Client: The target is carotenoid 1,2-hydratase from Leptospira.

Its sequence: MTMSLIQIKKQFLELKAPESFPVGNFKAEWIGPKWFQTGASFSLNFMSFRHWWGKSFDGSEIAYNLFLPPNKTEFQMRYPMNLSIGKSKIDEKPSLILEYTKNAPFPWPFFIDEFRILNQTDFLGMSYNKFTPKLALPFLIRKS

The starting minibinder: NILALGAAALAALLFVAPPGAKVEVVAEDGSGYSASVSVDEDEKSIEVKFDSPEGDRISLKVTFPTKAKYKDAKRKVEKHLKAVAEFEAAEQ

Computed backbone of the complex, before any changes:
Amino acid sequence: MTMSLIQIKKQFLELKAPESFPVGNFKAEWIGPKWFQTGASFSLNFMSFRHWWGKSFDGSEIAYNLFLPPNKTEFQMRYPMNLSIGKSKIDEKPSLILEYTKNAPFPWPFFIDEFRILNQTDFLGMSYNKFTPKLALPFLIRKS
Amino acid sequence: NILALGAAALAALLFVAPPGAKVEVVAEDGSGYSASVSVDEDEKSIEVKFDSPEGDRISLKVTFPTKAKYKDAKRKVEKHLKAVAEFEAAEQ
């Protein structure tokens, strides 16, 4: 049975932030209902995130988005994000918080990604417009 | 697919919500198969309603602070939905 967005959010609320900044390349995967996975994929294609692969961390307070177009073998690193571990806008508990810089293309400067530990290799992520945290959109990042 | 286009409408409205707008969100359990976008010129609001067989019932309503911001957001939402629809057709 496919989990609803509401059920995934309930899971997120029970998870814990990491104690330090991650290291490695993490592949993004959509989770949830098929309508959501399809809609998210279409929307990213038109919001400067075509061929988005995932996120790259090096243990510092800066992470990058990784892109891998078809027929390419090397990642393109784009749209740096500032990291902190702090108070979630979703439930006020700790999260790994990622915020785009002001140089990112519209609409991404308005967006926040939060991550919490799902297991040894995976984070559960929530992406939302910082002015509407009640409607957060889930995705998974998995260490590659 | 009406649900995929409904999800794109939801995303578009989230993308264009500006500082100072009133934002109302309902996210609850539900069961249905519908998606709609409605506008209210007098209220200066755009609303996306979504009800899916996977148990999500979502309503996002943004009330814009000025008529100019409302018109700009409406145009962007419509442009996004047109682009997604054309992309989906081309993938067939």
């Amino acid at each position: 049975m496919t989990m609803s967005l509401i059920q995934i959010k309930k899971q997120f609320l029970e998870l814990k932030a990491p104690e330090s900044f991650p290291v490695g390349n993490f592949k993004a995967e959509w989770i949830g209902p098929k309508w959501f996975q399809t809609g998210a994929s279409f929307s990213l294609n038109f919001m400067s995130f075509r061929h988005w692969w995932g996120k790259s961390f090096d243990g510092s307070e800066i992470a990058y988005n990784l892109f891998l177009p078809p027929n390419k073998t090397e990642f393109q690193m784009r749209y740096p994000m500032n990291l902190s571990i702090g108070k979630s806008k979703i439930d006020e508990k700790p999260s790994l918080i990622l915020e785009y810089t002001k140089n990112a293309p519209f609409p991404w400067p308005f967006f926040i990604d939060e991550f919490r530990i799902l297991n040894q290799t995976d984070f559960l992520g929530m992406s939302y417009n910082k002015f509407t945290p009640k409607l957060a959109l889930p995705f998974l990042i998995r260490k590659s | 697919n009406i649900l995929a286009l409904g999800a794109a409408a939801l995303a578009a409205l989230l993308f264009v919500a500006p500082p100072g707008a009133k934002v109302e969100v309902v996210a609850e359990d539900g069961s249905g198969y519908s998606a709609s976008v409605s506008v209210d010129e007098d209220e200066k609001s755009i609303e996306v309603k979504f009800d899916s067989p996977e148990g999500d019932r979502i309503s996002l309503k943004v009330t814009f602070p000025t008529k100019a911001k409302y018109k700009d957001a409406k145009r962007k939402v419509e442009k996004h939905l047109k682009a997604v629809a054309e992309f989906e057709a081309a993938e067939q």

All structures and binding effects here are computational predictions, not experimental measurements.

Tell me whether D29→F in the binder affects how it binds the target.

Consultant: It seems to: predicted binding weakens sharply. D29, on strand 1, only grazes target I6. The phenylalanine variant cannot be placed reliably on the target, so there are no new contacts to explain the loss. The starting design remains our reference, the best so far.

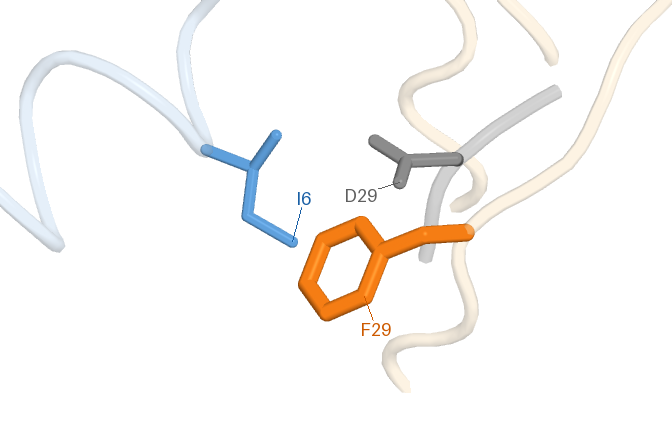
D29→F beside target I6, with the old side chain gray, the new one orange and the target blue. Here and below, any dashes link polar atoms that lie close in one sampled model; the text goes by what most predictions agree on, which may be fewer bonds.

Client: Would A27→M/V84→F strengthen the binder's grip?

Consultant: Yes, the modelled grip is much stronger, and this variant becomes the reference. On strand 1, A27 hardly reaches target I6, whereas the longer methionine lies against target I6 and L135. On helix 2, position 84 keeps target F42 and trades F46 for T38. Both larger hydrophobic side chains plausibly fill space at the interface, but their contributions can't be separated.

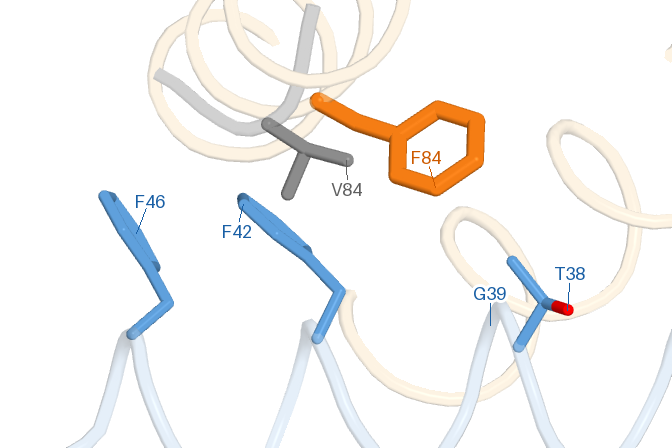
V84→F with target T38, G39, F42 and F46.

Client: Compared with the reference, does the A8→Q/L14→Y version bind better?

Consultant: No, predicted binding declines steeply, although both helix 1 positions gain contacts. Q8 hydrogen-bonds to target G39 and S43, which alanine only brushes. Y14 adds target F111 to leucine's packing and bonds to the target backbone at N129, T132 and L135. However, binder L3 and A4 lose target W35, and A4 also loses T38. The extra bulk may unseat the start of the helix, with either replacement responsible.

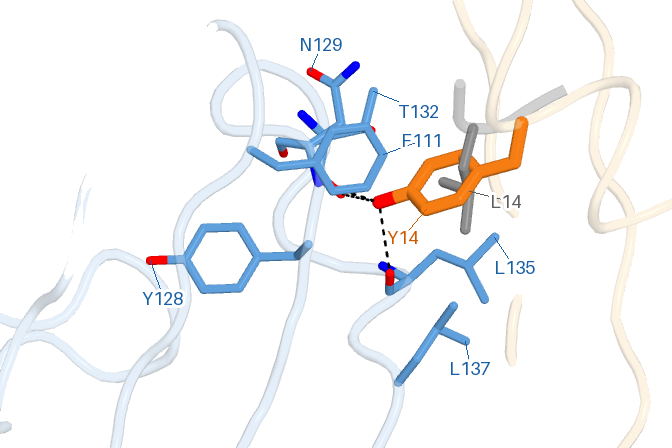
L14→Y with target F111, N129, T132, L135 and L137.

Client: Tell me whether V16→L affects binding.

Consultant: It appears to: computed binding weakens. Either side chain at this helix 1 position only skims target F106. Nearby, binder L14 and A17 lose their backbone hydrogen bonds to target N129, and binder P19 leaves target F131. Leucine may shift the helix end and following loop, at a cost that new packing elsewhere doesn't repay.

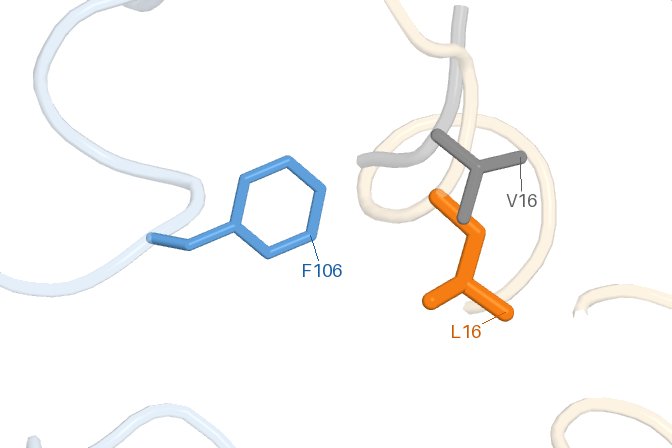
V16→L beside target F106.

Client: Would A17→T tighten the grip?

Consultant: Yes, binding is predicted to strengthen, and T17 joins the reference. This loop residue makes the same backbone hydrogen bond to target N129 before and after. Farther away, binder M27 gains target K9, and binder I58 exchanges target L135 for L5. The local contacts don't explain the improvement.

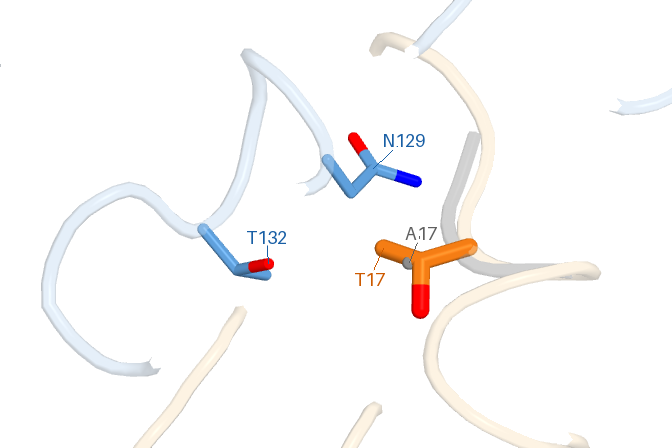
A17→T with target N129 and T132.

Client: Does the D56→L version improve on the reference?

Consultant: No, expected binding is far weaker. D56, on strand 4, hydrogen-bonds to the backbone of target L5 and I6. Leucine rests against those residues and target W35, but its side chain cannot form such bonds. Aspartate suits the exposed backbone NH groups at the start of a helix, so it probably provides a cap that hydrophobic contact can't replace.

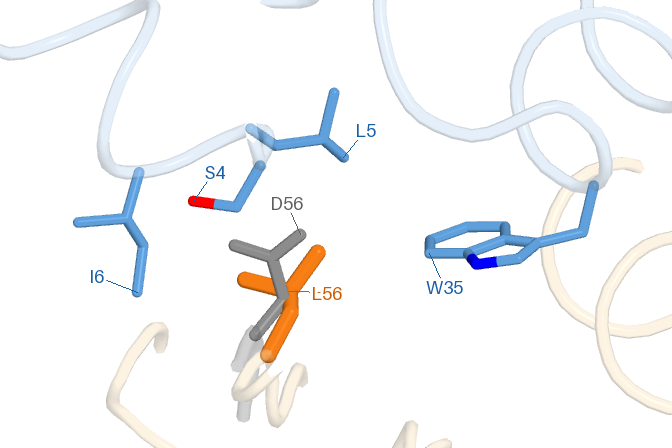
D56→L with target S4, L5, I6 and W35.

Client: Tell me whether T17→I changes binding.

Consultant: It doesn't appear to; the prediction is about level. Isoleucine sits against target N129 and F131, while threonine's backbone hydrogen bond to N129 disappears. The added packing may offset the lost bond. The reference keeps T17.

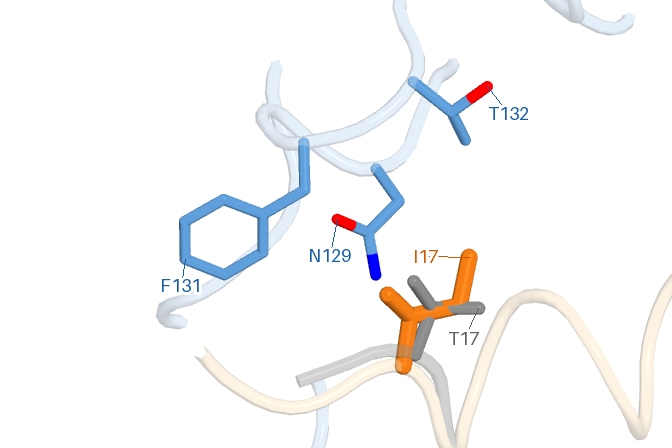
T17→I with target N129, F131 and T132.

Client: Would A11→Y strengthen the hold on the target?

Consultant: Yes, modelled binding strengthens, making this the new reference. A11, on helix 1, scarcely reaches target S43. Tyrosine spreads across target F36, A40, S43, L44 and L137, and neighbouring binder L10 also picks up L137. The ring seems to fill a largely hydrophobic hollow that a methyl group leaves empty.

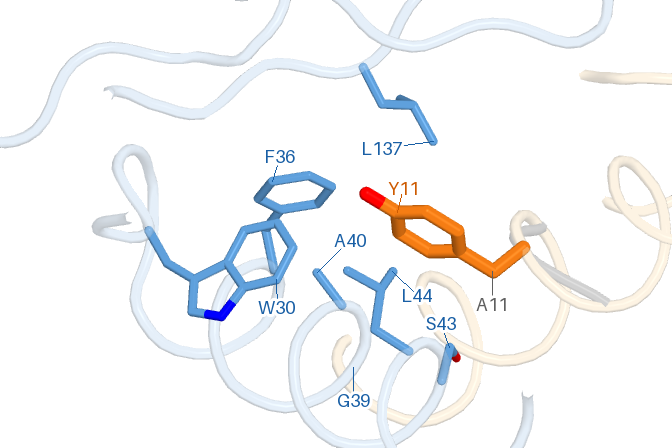
A11→Y with target W30, F36, A40, S43, L44 and L137.

Client: Against that reference, has binding improved with Y11→Q/E54→P?

Consultant: No, it is predicted to decline. Glutamine retains target A40, S43 and L137 but gives up F36 and L44. In the loop, proline loses glutamate's contact with target P33 and its hydrogen bond to target W35, although binder S52 and P53 now bond to that tryptophan. Losing the aromatic ring is a plausible cost, but the loop replacement may contribute too.

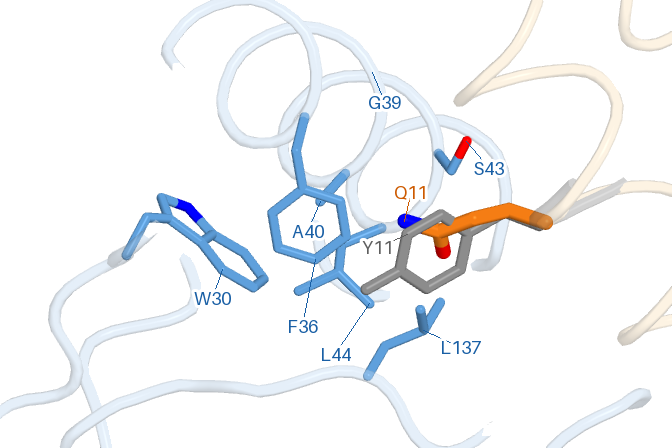
Y11→Q with target W30, F36, A40, S43, L44 and L137.

Client: Tell me whether T66→S has an effect on binding.

Consultant: Apparently not: computed binding is much the same. Neither threonine nor serine makes lasting contact with the target from this loop, so removing a methyl group presumably goes unnoticed at the interface. T66 stays.

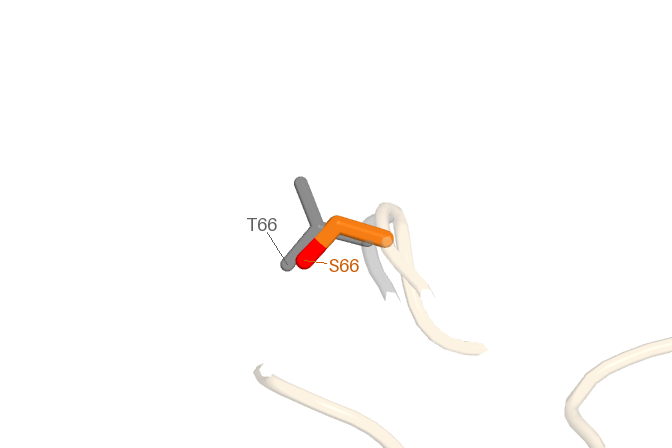
T66→S, with no target residue near enough to show.

Client: Would L10→E/F84→A give a firmer grip?

Consultant: No, the predicted grip weakens. L10, on helix 1, nestles against target L135 and L137, while glutamate only brushes L135. On helix 2, alanine keeps target F42 but loses T38. A charge is a poor match for leucines, and a methyl covers less surface than a ring, so either replacement could account for the decline.

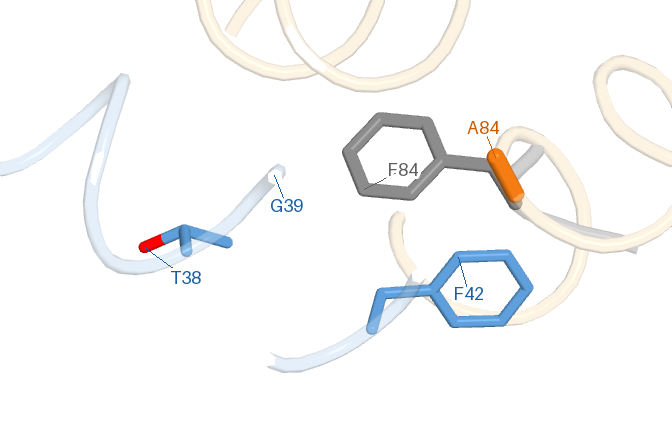
F84→A with target T38, G39 and F42.

Client: Does the P19→A version bind better than the reference?

Consultant: No, modelled binding is on a par. The loop proline touches target F110 and F131, and alanine retains only F131. Binder L60 also loses target L135. Those lost contacts seem dispensable in this setting, but with nothing gained, the reference keeps P19.

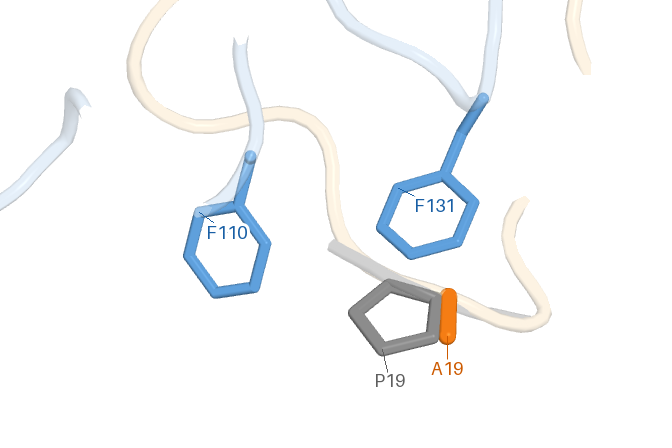
P19→A with target F110 and F131.

Client: Tell me whether D56→R/K76→M affects binding.

Consultant: It seems to: expected binding weakens. Arginine touches target I6 but lacks aspartate's hydrogen bonds to the L5 and I6 backbone, and binder M27 and I58 lose contacts with that same target helix. On helix 2, methionine settles against target F106, which lysine hardly meets. The replacements aren't separated here, but the loss of the cap echoes D56→L.

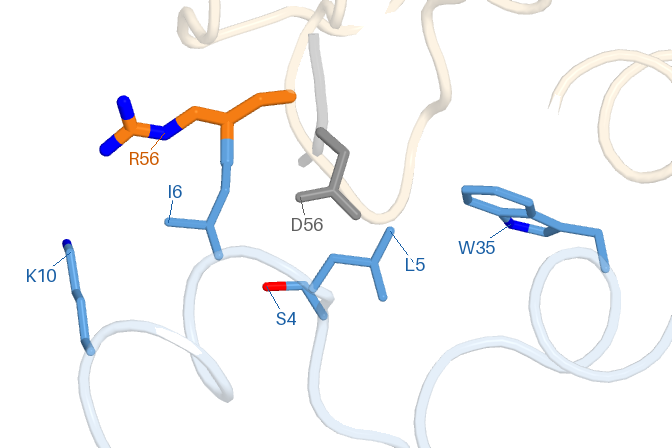
D56→R with target S4, L5, I6, K10 and W35.

Client: Would L14→R strengthen the grip?

Consultant: No, predicted binding stays roughly where it was, and L14 remains. Arginine preserves leucine's backbone bond to target N129 and its contact with L137. It adds packing against target F111 and L135, plus hydrogen bonds to the target backbone at S127 and L135. Meanwhile, binder M27 loses target I6, and binder L60 loses target L135. Those losses, or the cost of partly burying a charge, may cancel the gains.

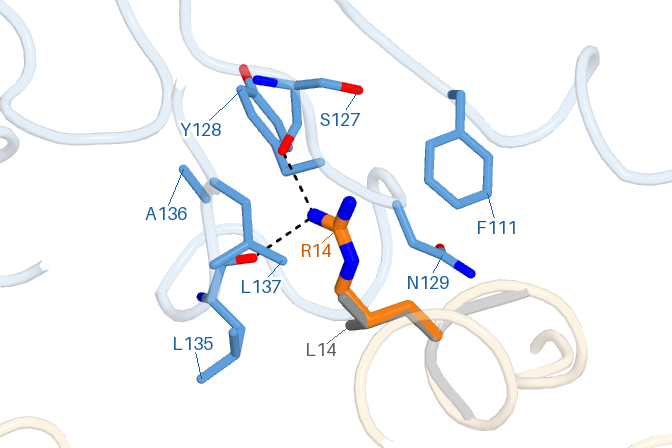
L14→R with target F111, S127, N129, L135 and L137.

Client: Compared with the reference, is binding better with F87→W?

Consultant: No, the two are computed to be comparable. On helix 2, phenylalanine leans on target F42, and tryptophan reaches T38 as well. Binder F84 already covers both, which may be why a larger ring adds little. F87 is retained.

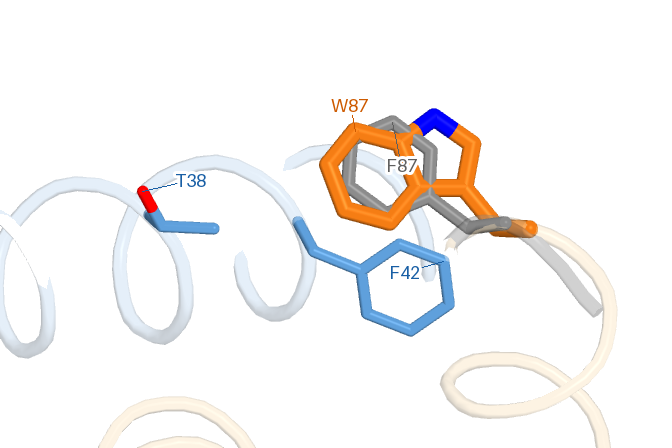
F87→W with target T38 and F42.

Client: Tell me whether L60→I alters binding.

Consultant: The predictions suggest it doesn't. Both side chains meet target L135 from strand 4. They share size and hydrophobic character, and the site seems indifferent to their branching. The reference keeps leucine.

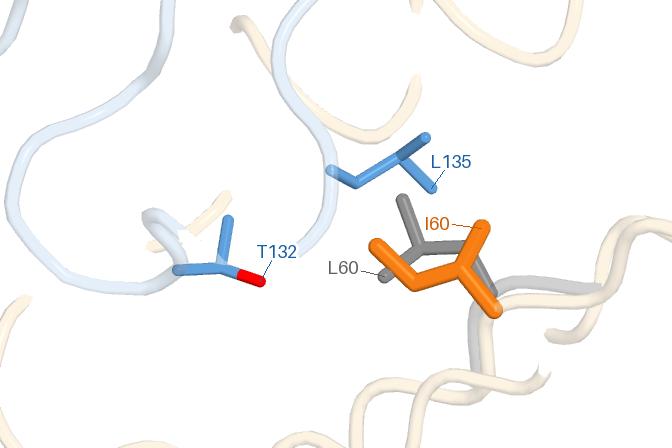
L60→I with target T132 and L135.

Client: Would Y11→A/K79→A make the binder hold more tightly?

Consultant: No, the modelled hold weakens. Alanine at 11 gives up tyrosine's broad packing and just grazes target S43, while binder L10 loses target L137. Position 79, on helix 2, has only glancing contact with target F46 either way. Since A11→Y alone improves the prediction, its reversal is the likelier cause.

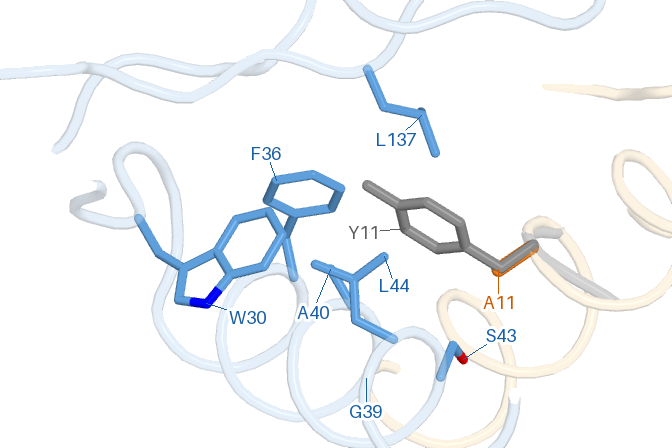
Y11→A with target W30, F36, A40, S43, L44 and L137.

Client: Does the D29→I/H80→R version have better binding than the reference?

Consultant: No, predicted binding declines. Isoleucine makes fuller contact with target I6 than aspartate does. On helix 2, however, H80 fits against target F42, S43 and F46 and hydrogen-bonds to S43, whereas arginine keeps only F46. Binder Y11 also loses target L44, and binder L14 loses target L137. Histidine's compact polar ring may fit better, but the D29→F result leaves position 29 under suspicion too.

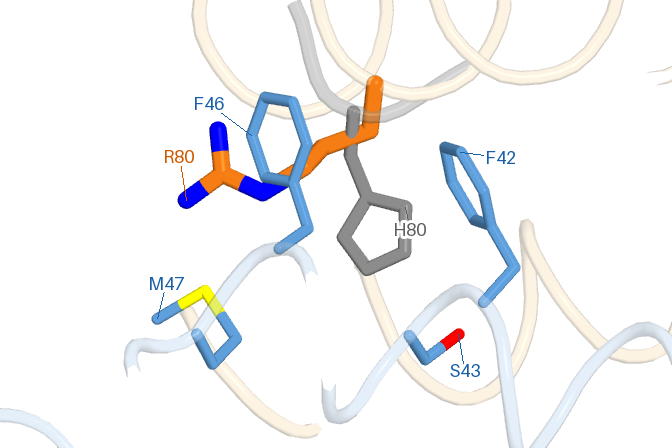
H80→R with target F42, S43, F46 and M47.

Client: Which design comes out best overall?

Consultant: The one carrying A11→Y/A17→T/A27→M/V84→F. It is predicted to bind far better than the starting design, and its interface is modelled with confidence.

Its sequence: NILALGAAALYALLFVTPPGAKVEVVMEDGSGYSASVSVDEDEKSIEVKFDSPEGDRISLKVTFPTKAKYKDAKRKVEKHLKAFAEFEAAEQ

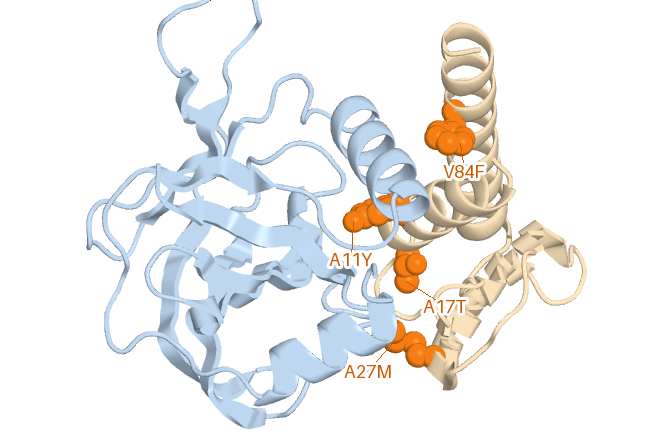
The final complex, with the target pale blue, the binder pale orange and the side chains that differ from the start as orange spheres.

Client: What does this target want from a binder?

Consultant: The predictions favor broad hydrophobic coverage with well-placed hydrogen bonds. On binder helix 1, L3, A4 and A7 gather around target W35, L10 meets target L135 and L137, and F15 covers the patch around target M47 and F111. Position 11 does best with an aromatic tyrosine reaching target F36 and L44.

They also favor methionine at 27, beside target I6, together with phenylalanine at 84, against target T38 and F42, though the evidence is for the pair. Among polar residues, aspartate at 56 has the clearest role, bonding to the backbone of target L5 and I6. Histidine at 80, bonded to target S43, looks worth keeping. Threonine is preferred to alanine at 17, with isoleucine about as good.

Binder positions 19, 60, 66 and 87 tolerate the modest replacements tried, and 14 accepts arginine. The predictions argue against removing the aspartate cap, shrinking Y11, or placing phenylalanine at 29 or leucine at 16. They also disfavor L10→E/F84→A, which strips away hydrophobic packing, and A8→Q/L14→Y, where new local contacts come with lost packing at the start of helix 1.